Q: The target is the Holliday junction branch migration subunit RuvA from Magnetococcales, with this sequence: MIAQLKGSLAAKHPDHVVMDVHGVGYRVFISLATYNELPTVGEACLLYTVTHVREDAFLLYGFHSESQRKVFNLLTSVNGIGTKLALAALSSHTPEALLTALSREDLTLLCTIPGVGKKTAQRMAMELKDKLGALPMAAPTTAIGAATMAANPAGLREEVASALLNLGYKPPQVDAALAKLFSAGEITDISVALKGALKLLAPA

The starting binder is a nanobody: QVQLVESGGALVQPGGSLRLSCAASGFTVSNRWMRWYRQAPGKEREWVAGMISWFDHISYEDSVKGRFTISRDDARNTVYLQMNSLKPEDTAVYYCNVAARGDYWGQGTQVTVSS

The predicted pose of the binder on its target:
Amino acid sequence: MIAQLKGSLAAKHPDHVVMDVHGVGYRVFISLATYNELPTVGEACLLYTVTHVREDAFLLYGFHSESQRKVFNLLTSVNGIGTKLALAALSSHTPEALLTALSREDLTLLCTIPGVGKKTAQRMAMELKDKLGALPMAAPTTAIGAATMAANPAGLREEVASALLNLGYKPPQVDAALAKLFSAGEITDISVALKGALKLLAPA
Amino acid sequence: QVQLVESGGALVQPGGSLRLSCAASGFTVSNRWMRWYRQAPGKEREWVAGMISWFDHISYEDSVKGRFTISRDDARNTVYLQMNSLKPEDTAVYYCNVAARGDYWGQGTQVTVSS
């Protein structure tokens, strides 16, 4: 996955640029907000990128800031919101304005995005709440003290959970094993956490 | 079970300050989309402030911007609303909310701003 590109701007168009990185020209799709922040052709710049790989395509989407990229990823995570619509959202509104609109469920502001009608705006609001509500909660298993779980890094648990799901374990099994694992003590090493979780999931 | 319990509502004079607390149980506030709403007599409930923690994003309704501050204490699993320079139009029942499937609400705490 390409996370960023640092190079010189070989071509600049409202919907994409060509980034020259040591002789390699990368086509990078951008929003109008990013277009307006980028320098003139020939100058150095840095783009934060998102990589989409398909059977027949390798696509790069580029942003002038990490906040722009974060909101792009959030929007494209919603069913029915593609990359074109996410770029339109970031071309129409700042990341801060979009997050505020989502927080207050401002469907009127969301409908000002080109290509977003009432039905799409409702889906954005509903799907985002659903995705946030599905985030791992410290207490869903509730078998143990919350203070111990509050001390553990949330990123470590998510990383271990992702690994276990990729190995084919089902979400209820993973949640139960991680709740047990992190209730027994503080674990800060991913290798230790993975080994412990696999022991809890293993047949006797 | 998910519970939100607001406290700190009081009668206060214009220009005064209050801090509202929302104690959460059944989930951890640090990974959640936490919001404050208020409902004045005879009006619909309105959004006041929101905190999307994993984006480090905090936002406010225009009429309270610069006067109200949302914050949290992860050790106490509590969200706060610091309200300064209170005005009579801030009089309302204030509700804590967690954005989730089906939303969860507290029972509210009354704030009255009157001379």
């Amino acid at each position: 996955m390409i996370a960023q590109l640092k190079g010189s701007l070989a071509a600049k168009h409202p919907d994409h640029v060509v980034m020259d990185v040591h002789g390699v020209g990368y086509r990078v799709f951008i929003s109008l907000a990013t277009y307006n922040e980028l320098p003139t052709v020939g100058e150095a710049c840095l783009l934060y990128t998102v990589t989409h790989v398909r059977e027949d395509a390798f696509l790069l989407y580029g942003f002038h800031s990490e906040s722009q990229r974060k909101v792009f990823n959030l929007l494209t995570s919603v069913n029915g919101i593609g990359t074109k619509l996410a770029l339109a959202a970031l071309s129409s509104h700042t990341p801060e304005a979009l997050l505020t609109a989502l927080s207050r469920e401002d469907l009127t502001l969301l409908c000002t995005i080109p290509g977003v009608g009432k039905k799409t705006a409702q889906r954005m609001a509903m799907e985002l709440k659903d995705k946030l509500g599905a985030l791992p909660m410290a207490a869903p298993t509730t078998a143990i003290g919350a203070a111990t779980m509050a001390a553990n890094p949330a990123g470590l648990r998510e990383e271990v959970a992702s690994a276990l799901l990729n190995l084919g374990y089902k979400p209820p099994q993973v949640d139960a094993a991680l709740a047990k694992l992190f209730s027994a003590g503080e674990i800060t090493d991913i290798s230790v956490a993975l080994k412990g979780a696999l022991k809890l999931l293993a047949p006797a | 079970q998910v519970q939100l319990v607001e406290s700190g509502g009081a009668l206060v004079q214009p220009g005064g300050s209050l801090r509202l607390s929302c104690a959460a149980s059944g989930f951890t506030v640090s990974n959640r989309w936490m919001r404050w709403y208020r409902q004045a007599p005879g009006k619909e409930r309105e959004w006041v402030a929101g905190m999307i923690s994993w984006f480090d994003h905090i936002s406010y309704e225009d009429s309270v911007k610069g006067r109200f501050t949302i914050s949290r204490d992860d050790a106490r699993n509590t969200v706060y609303l610091q309200m300064n320079s209170l005005k009579p139009e801030d009089t309302a029942v204030y509700y804590c909310n967690v954005a989730a499937r089906g939303d969860y609400w507290g029972q509210g705490t009354q704030v009255t701003v009157s001379s």

Where do they meet?

A: Numbering each chain sequentially, the site is mostly helical. It includes the target's K70, V71 and L74, the stretch from E96 to E105, and K129 through G133. All structures here are computed, and every gain, loss or tie is an estimate rather than a measurement. Each candidate is built from, and compared with, the best design so far.

Q: Does G50->R strengthen binding?

A: No, predicted binding gets weaker. The binder's G50, in CDR2, only grazes target S103, and with arginine no reliable pose emerges. There may be no room for a long, charged side chain.

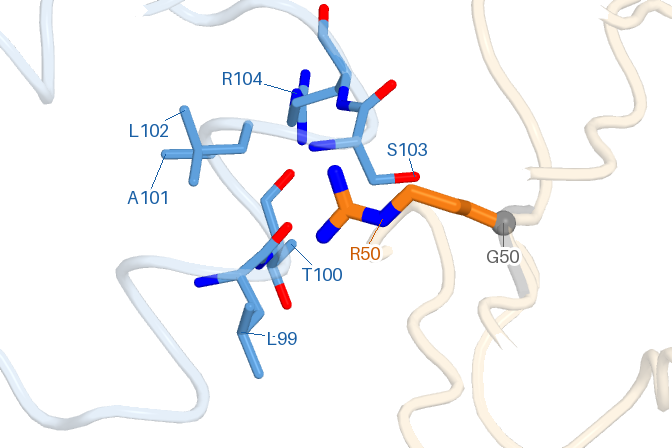
G50->R near target L102, S103 and R104, with the old side chain gray, the new one orange and target residues blue. These views use one predicted model apiece and draw its polar contacts as dashes; the description keeps to bonds found in a majority of the models.

Q: Is binding preserved with R35->K/R101->Q?

A: No, it is predicted to fall, and the pose is uncertain. The binder's R35, in CDR1, hydrogen-bonds to the target's S103 backbone and forms a salt bridge with its E105, while R101 in CDR3 pairs with target D130. Lysine has fewer hydrogen-bond donors and glutamine lacks the charge, so either could be responsible.

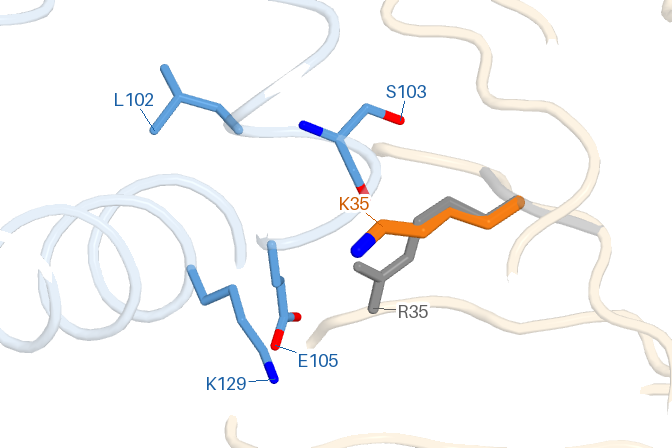
R35->K near target S103, E105 and K129.

Q: What is the expected effect of R32->K/S59->R?

A: It is expected to diminish binding. The binder's R32 hydrogen-bonds to the backbone of target G133, and its S59 rests against target T100. The candidate cannot be placed with confidence, perhaps because lysine misses that bond or arginine crowds the helix.

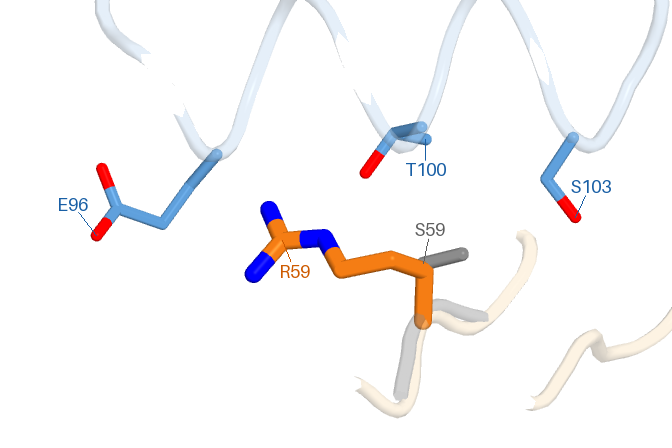
S59->R near target E96, T100 and S103.

Q: Does S53->A tighten binding?

A: Yes, predicted binding strengthens, making this the best design so far. Neither side chain at this CDR2 position holds a steady target contact, so the benefit seems indirect: the pose shifts, and binder F55 gains packing against target L132.

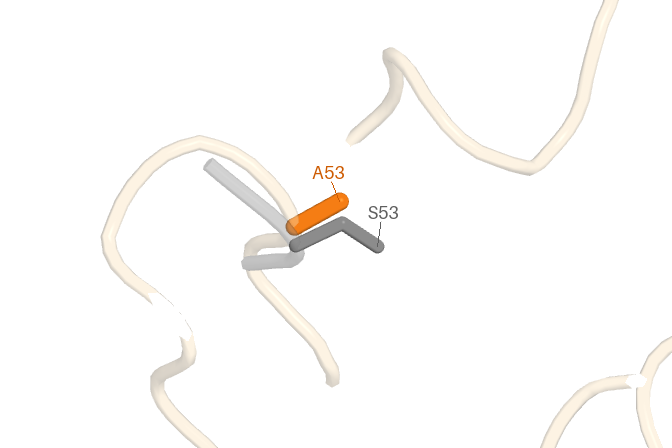
S53->A, with no target residue close enough to be drawn.

Q: Does binding survive W33->V?

A: It is predicted to drop. The binder's W33, in CDR1, lies against target L102, K129 and L132. Valine is probably too short to span them, and no dependable pose remains.

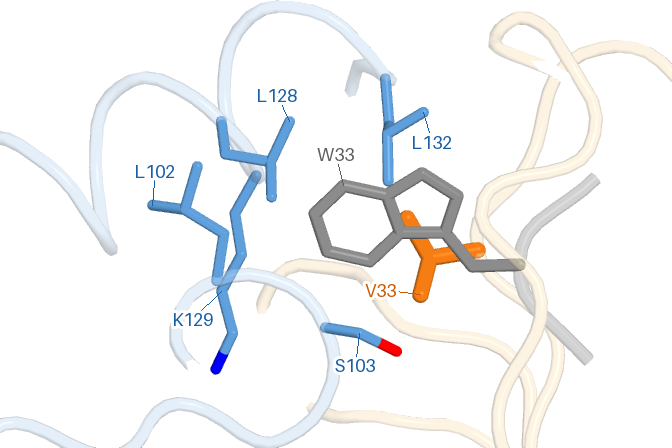
W33->V near target L102, S103, K129 and L132.

Q: What should W54->L/A99->V do?

A: It is expected to enhance binding, and both swaps carry forward. Binder L54 keeps tryptophan's backbone hydrogen bond to target K70 but gives up its packing on L132. In CDR3, V99 meets target K129 as alanine does. The pose shifts: framework W47 gains a hydrogen bond to the target's S103 backbone, binder H57 gains packing on target T100, and binder R101 stops packing on target D130. Neither swap can be credited alone.

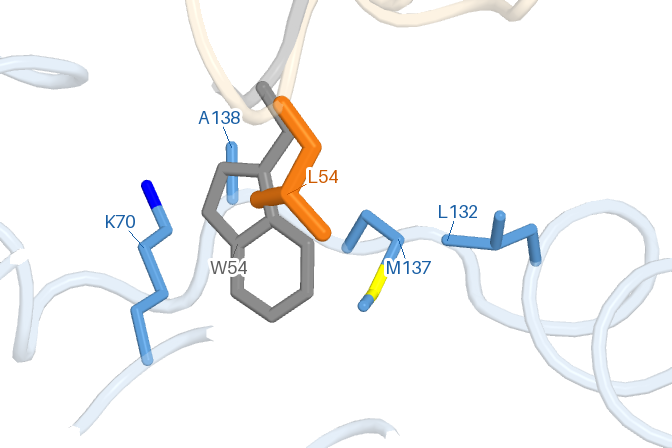
W54->L near target K70, L132 and M137.

Q: Does R32->I/F55->Y improve binding?

A: No, predicted binding gets much weaker, with no trustworthy pose. By now binder R32 only brushes the target, whereas F55 nestles among target K70, V71, L74 and L99. Tyrosine's hydroxyl may be unwelcome in that largely nonpolar patch, though isoleucine could contribute.

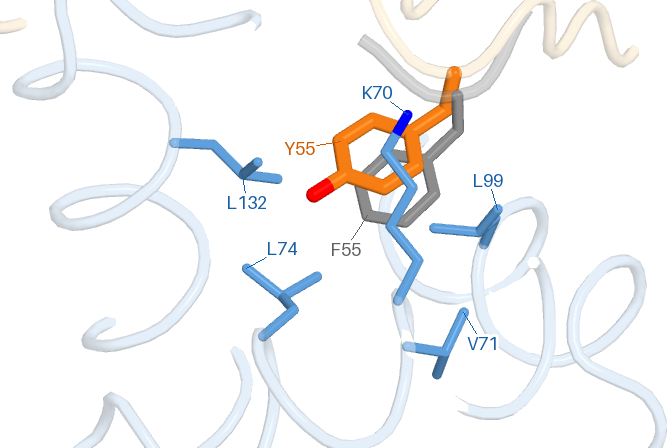
F55->Y near target K70, V71, L74 and L99.

Q: Is binding preserved with N31->K/W33->N?

A: No, modelled binding is reduced. Binder K31 gains a salt bridge to target E159, but N33 makes only glancing contact where tryptophan packs against target L102, S103, K129 and L132. As the pose shifts, binder I52 gains packing, while W47 and H57 lose their recently added contacts. The new charge pair apparently cannot make up for the missing ring.

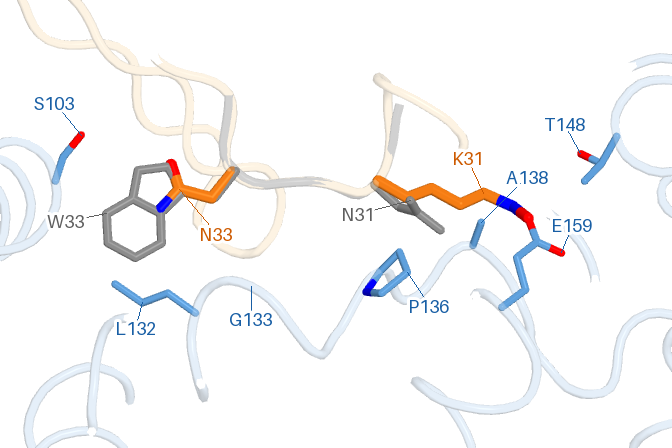
N31->K/W33->N near target S103, L132, G133 and E159.

Q: What is expected of H57->L/D103->N?

A: It is expected to diminish binding sharply, leaving the pose unresolved. Binder H57 packs against target E96, L99 and T100, and hydrogen-bonds to both the side chain and backbone of T100. Binder D103 forms a salt bridge with target K129. Leucine's side chain cannot hydrogen-bond and asparagine is uncharged, so two polar anchors are at stake.

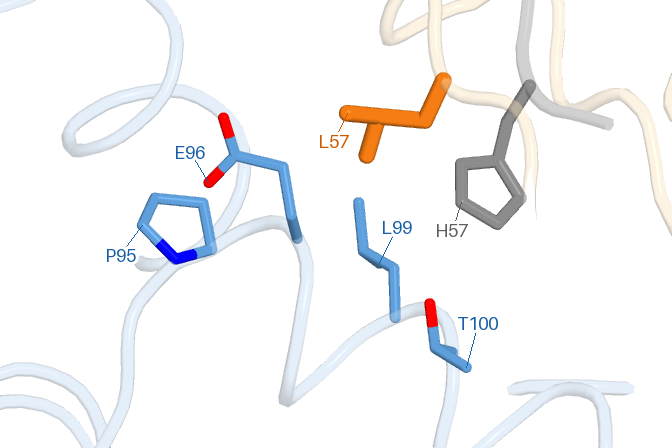
H57->L near target E96, L99 and T100.

Q: Does R35->Q/L54->D strengthen binding?

A: No, predicted binding is far weaker, and no convincing pose appears. Glutamine cannot reproduce binder R35's salt bridge with target E105. Aspartate could in principle keep the backbone bond to target K70, but brings a charge to a hydrophobic position. Either may hurt.

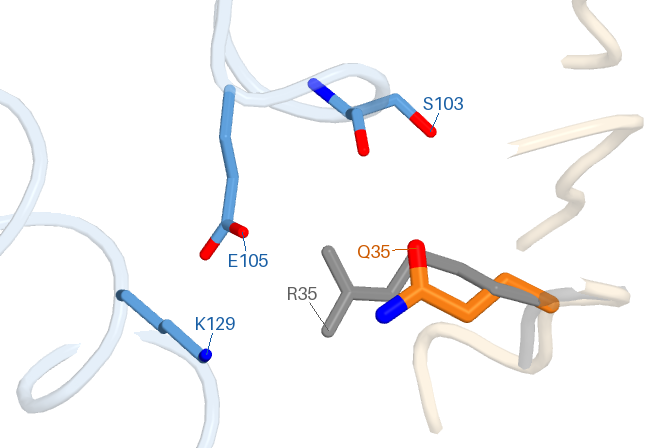
R35->Q near target S103, E105 and K129.

Q: Does binding hold with S59->G?

A: Yes, it is essentially preserved in the prediction, though the swap is not kept. Contact with target T100 fades, and binder W47 loses its bond to the target's S103 backbone, suggesting that neither is essential.

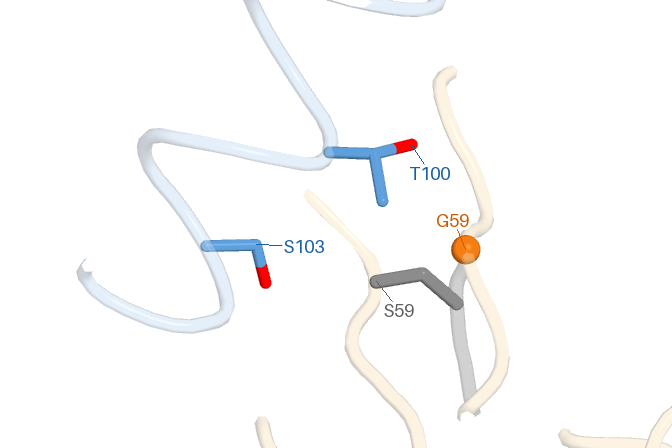
S59->G near target T100 and S103.

Q: What is the likely effect of W33->T/S59->I?

A: Binding is expected to fall steeply, with no settled pose. Threonine removes the binder's ring from target L102, S103, K129 and L132, echoing the valine candidate. Isoleucine may also be too bulky beside target T100.

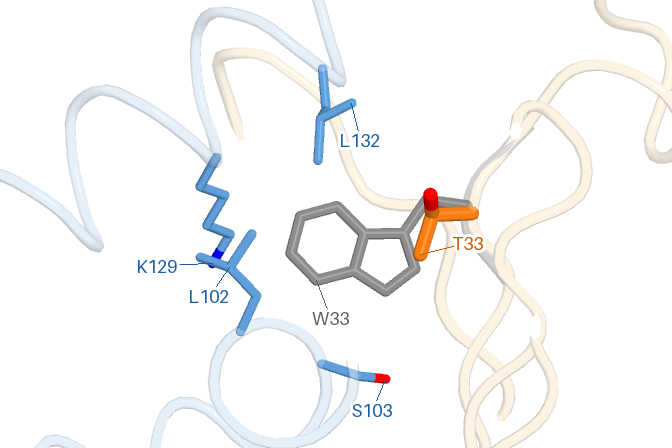
W33->T near target L102, S103, K129 and L132.

Q: Does W33->F/A100->L strengthen binding?

A: Yes, predicted binding strengthens, and this becomes the best design so far. Binder F33 lets go of target L102 but keeps S103, K129 and L132, while binder L100, like alanine, just skims target G133. The pose shifts, bringing binder I52 against target L132 and V99 against target G133, at the cost of W47's bond to the target's S103 backbone. A smaller ring may let its neighbours settle closer, though the swaps are not tested separately.

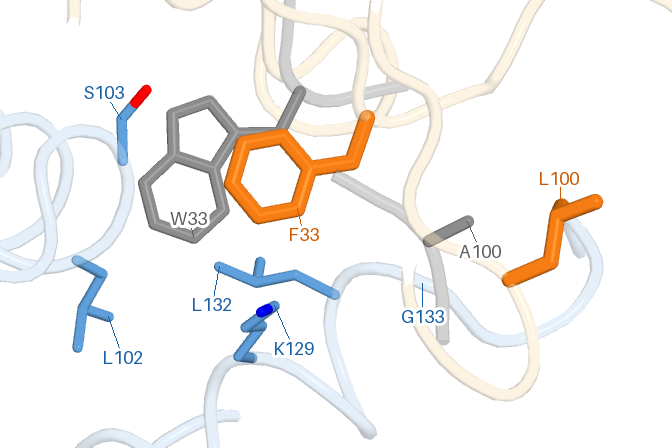
W33->F/A100->L near target S103, K129, L132 and G133.

Q: Is binding retained with R32->L/H57->L?

A: No, it is predicted to fall heavily, and the pose is in doubt. Binder R32 has only marginal contacts, so losing H57's hydrogen bonds to target T100 is the likelier cause. That fits the earlier candidate with L57, though neither isolates the swap.

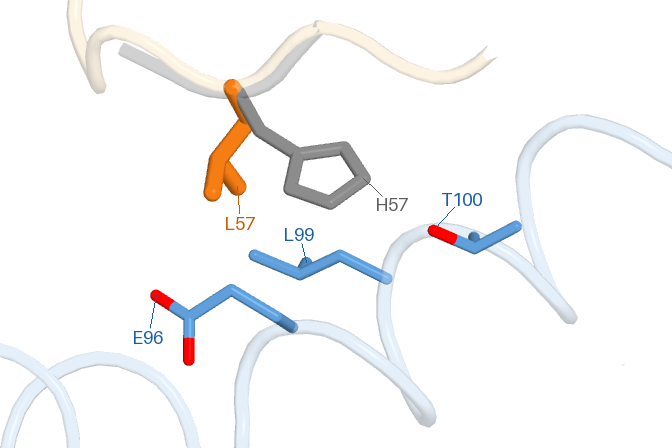
H57->L beside target E96, L99 and T100.

Q: What is expected from V99->I/L100->D?

A: It is expected to have no real effect, and is not carried forward. Binder I99 packs against target K129 and G133 just as valine does, D100 makes no lasting contact, and binder H57 loses its packing on target T100. These CDR3 positions seem fairly tolerant.

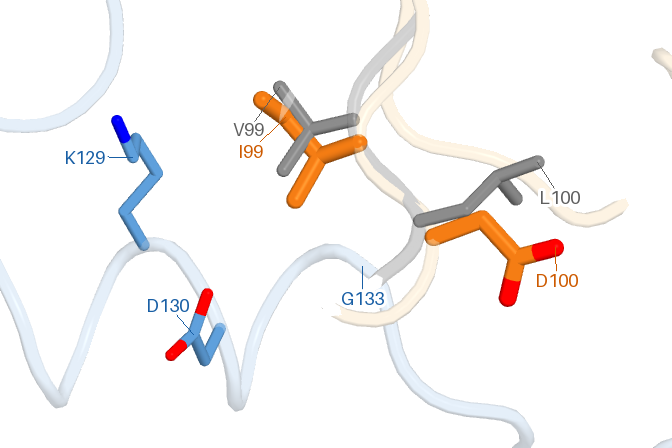
V99->I/L100->D near target K129, D130 and G133.

Q: Does I52->R/L54->I improve binding?

A: No, computed binding gets far weaker, without a credible pose. Binder I52 sits against target L99 and L132, a poor setting for arginine's charge. Isoleucine's branching might also disturb the backbone bond from binder position 54 to target K70.

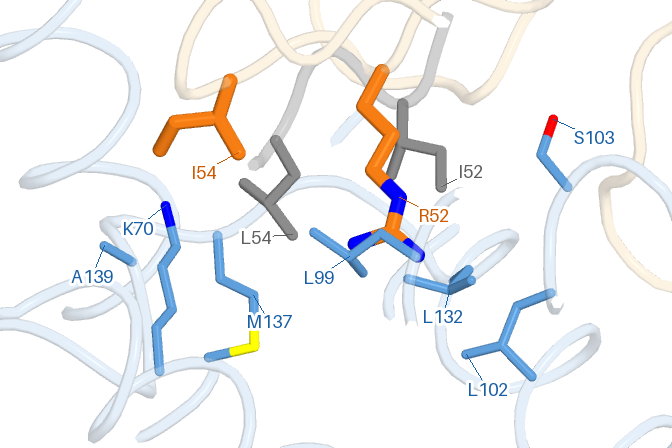
I52->R/L54->I near target K70, L99 and L132.

Q: Is binding preserved with F33->Y/L54->P?

A: No, the prediction is a large loss and an uncertain pose. Tyrosine adds a hydroxyl where binder F33 meets target S103, K129 and L132. Proline restricts the backbone and removes its NH, which could upset the bond to target K70. The blame cannot be divided.

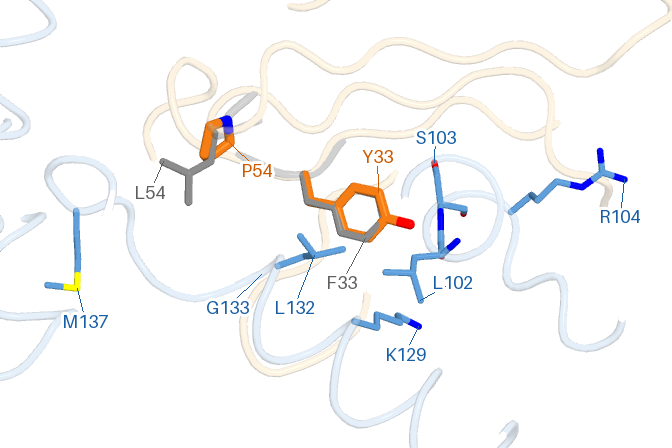
F33->Y/L54->P near target S103, K129 and L132.

Q: What is the expected effect of N31->L/F33->L?

A: It is expected to diminish binding greatly. Binder L31 loses asparagine's hydrogen bond to target E158, and L33 reaches only target S103, missing K129 and L132. Binder F55 also loses target L132, V99 loses target G133, and D103 comes near the like-charged target E105. Being hydrophobic is seemingly not enough at position 33, though the lost hydrogen bond may matter too.

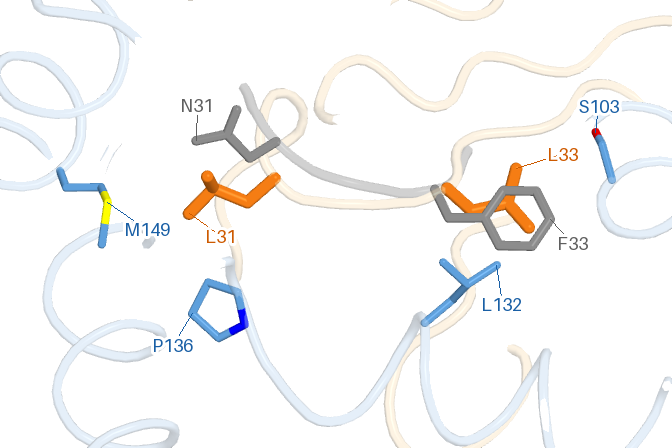
N31->L/F33->L near target S103, L132 and P136.

Q: Which design is best overall?

A: The one carrying W33->F/S53->A/W54->L/A99->V/A100->L, which has a confidently modelled interface and is predicted to bind far better than the start: QVQLVESGGALVQPGGSLRLSCAASGFTVSNRFMRWYRQAPGKEREWVAGMIALFDHISYEDSVKGRFTISRDDARNTVYLQMNSLKPEDTAVYYCNVVLRGDYWGQGTQVTVSS

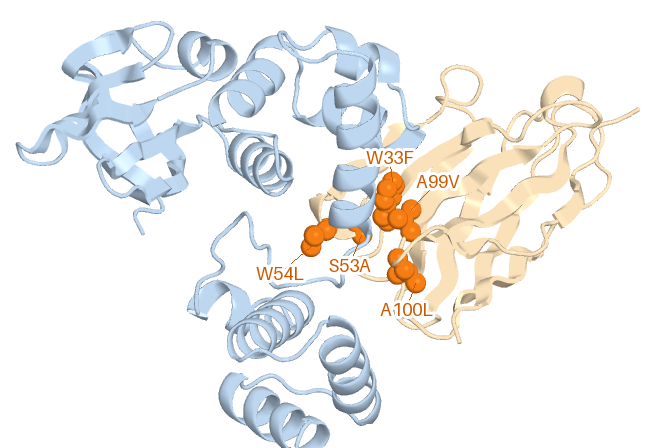
The final complex, with the target pale blue, the binder pale orange and side chains that differ from the start as orange spheres.

Q: What does this target want from a binder?

A: The predictions favor a nonpolar core: phenylalanine or tryptophan at binder position 33 against target K129 and L132, I52 against target L99 and L132, and F55 against target V71, L74 and L99. Around it they favor keeping polar partners: binder H57 for target T100, R35 for target S103 and E105, D103 for target K129, and N31 for target E158. Framework W47 stays against target S103 and R104. Alanine suits binder position 53, leucine at 54 retains the backbone bond to target K70, and 99 and 100 allow some variety.

The clearest things to avoid are a small side chain at binder position 33 and arginine at 50. On the weaker evidence of paired swaps, the predictions also disfavor bulk at 59, charge at 52, a hydroxyl at 55, aspartate, isoleucine or proline at 54, and removing the polar anchors.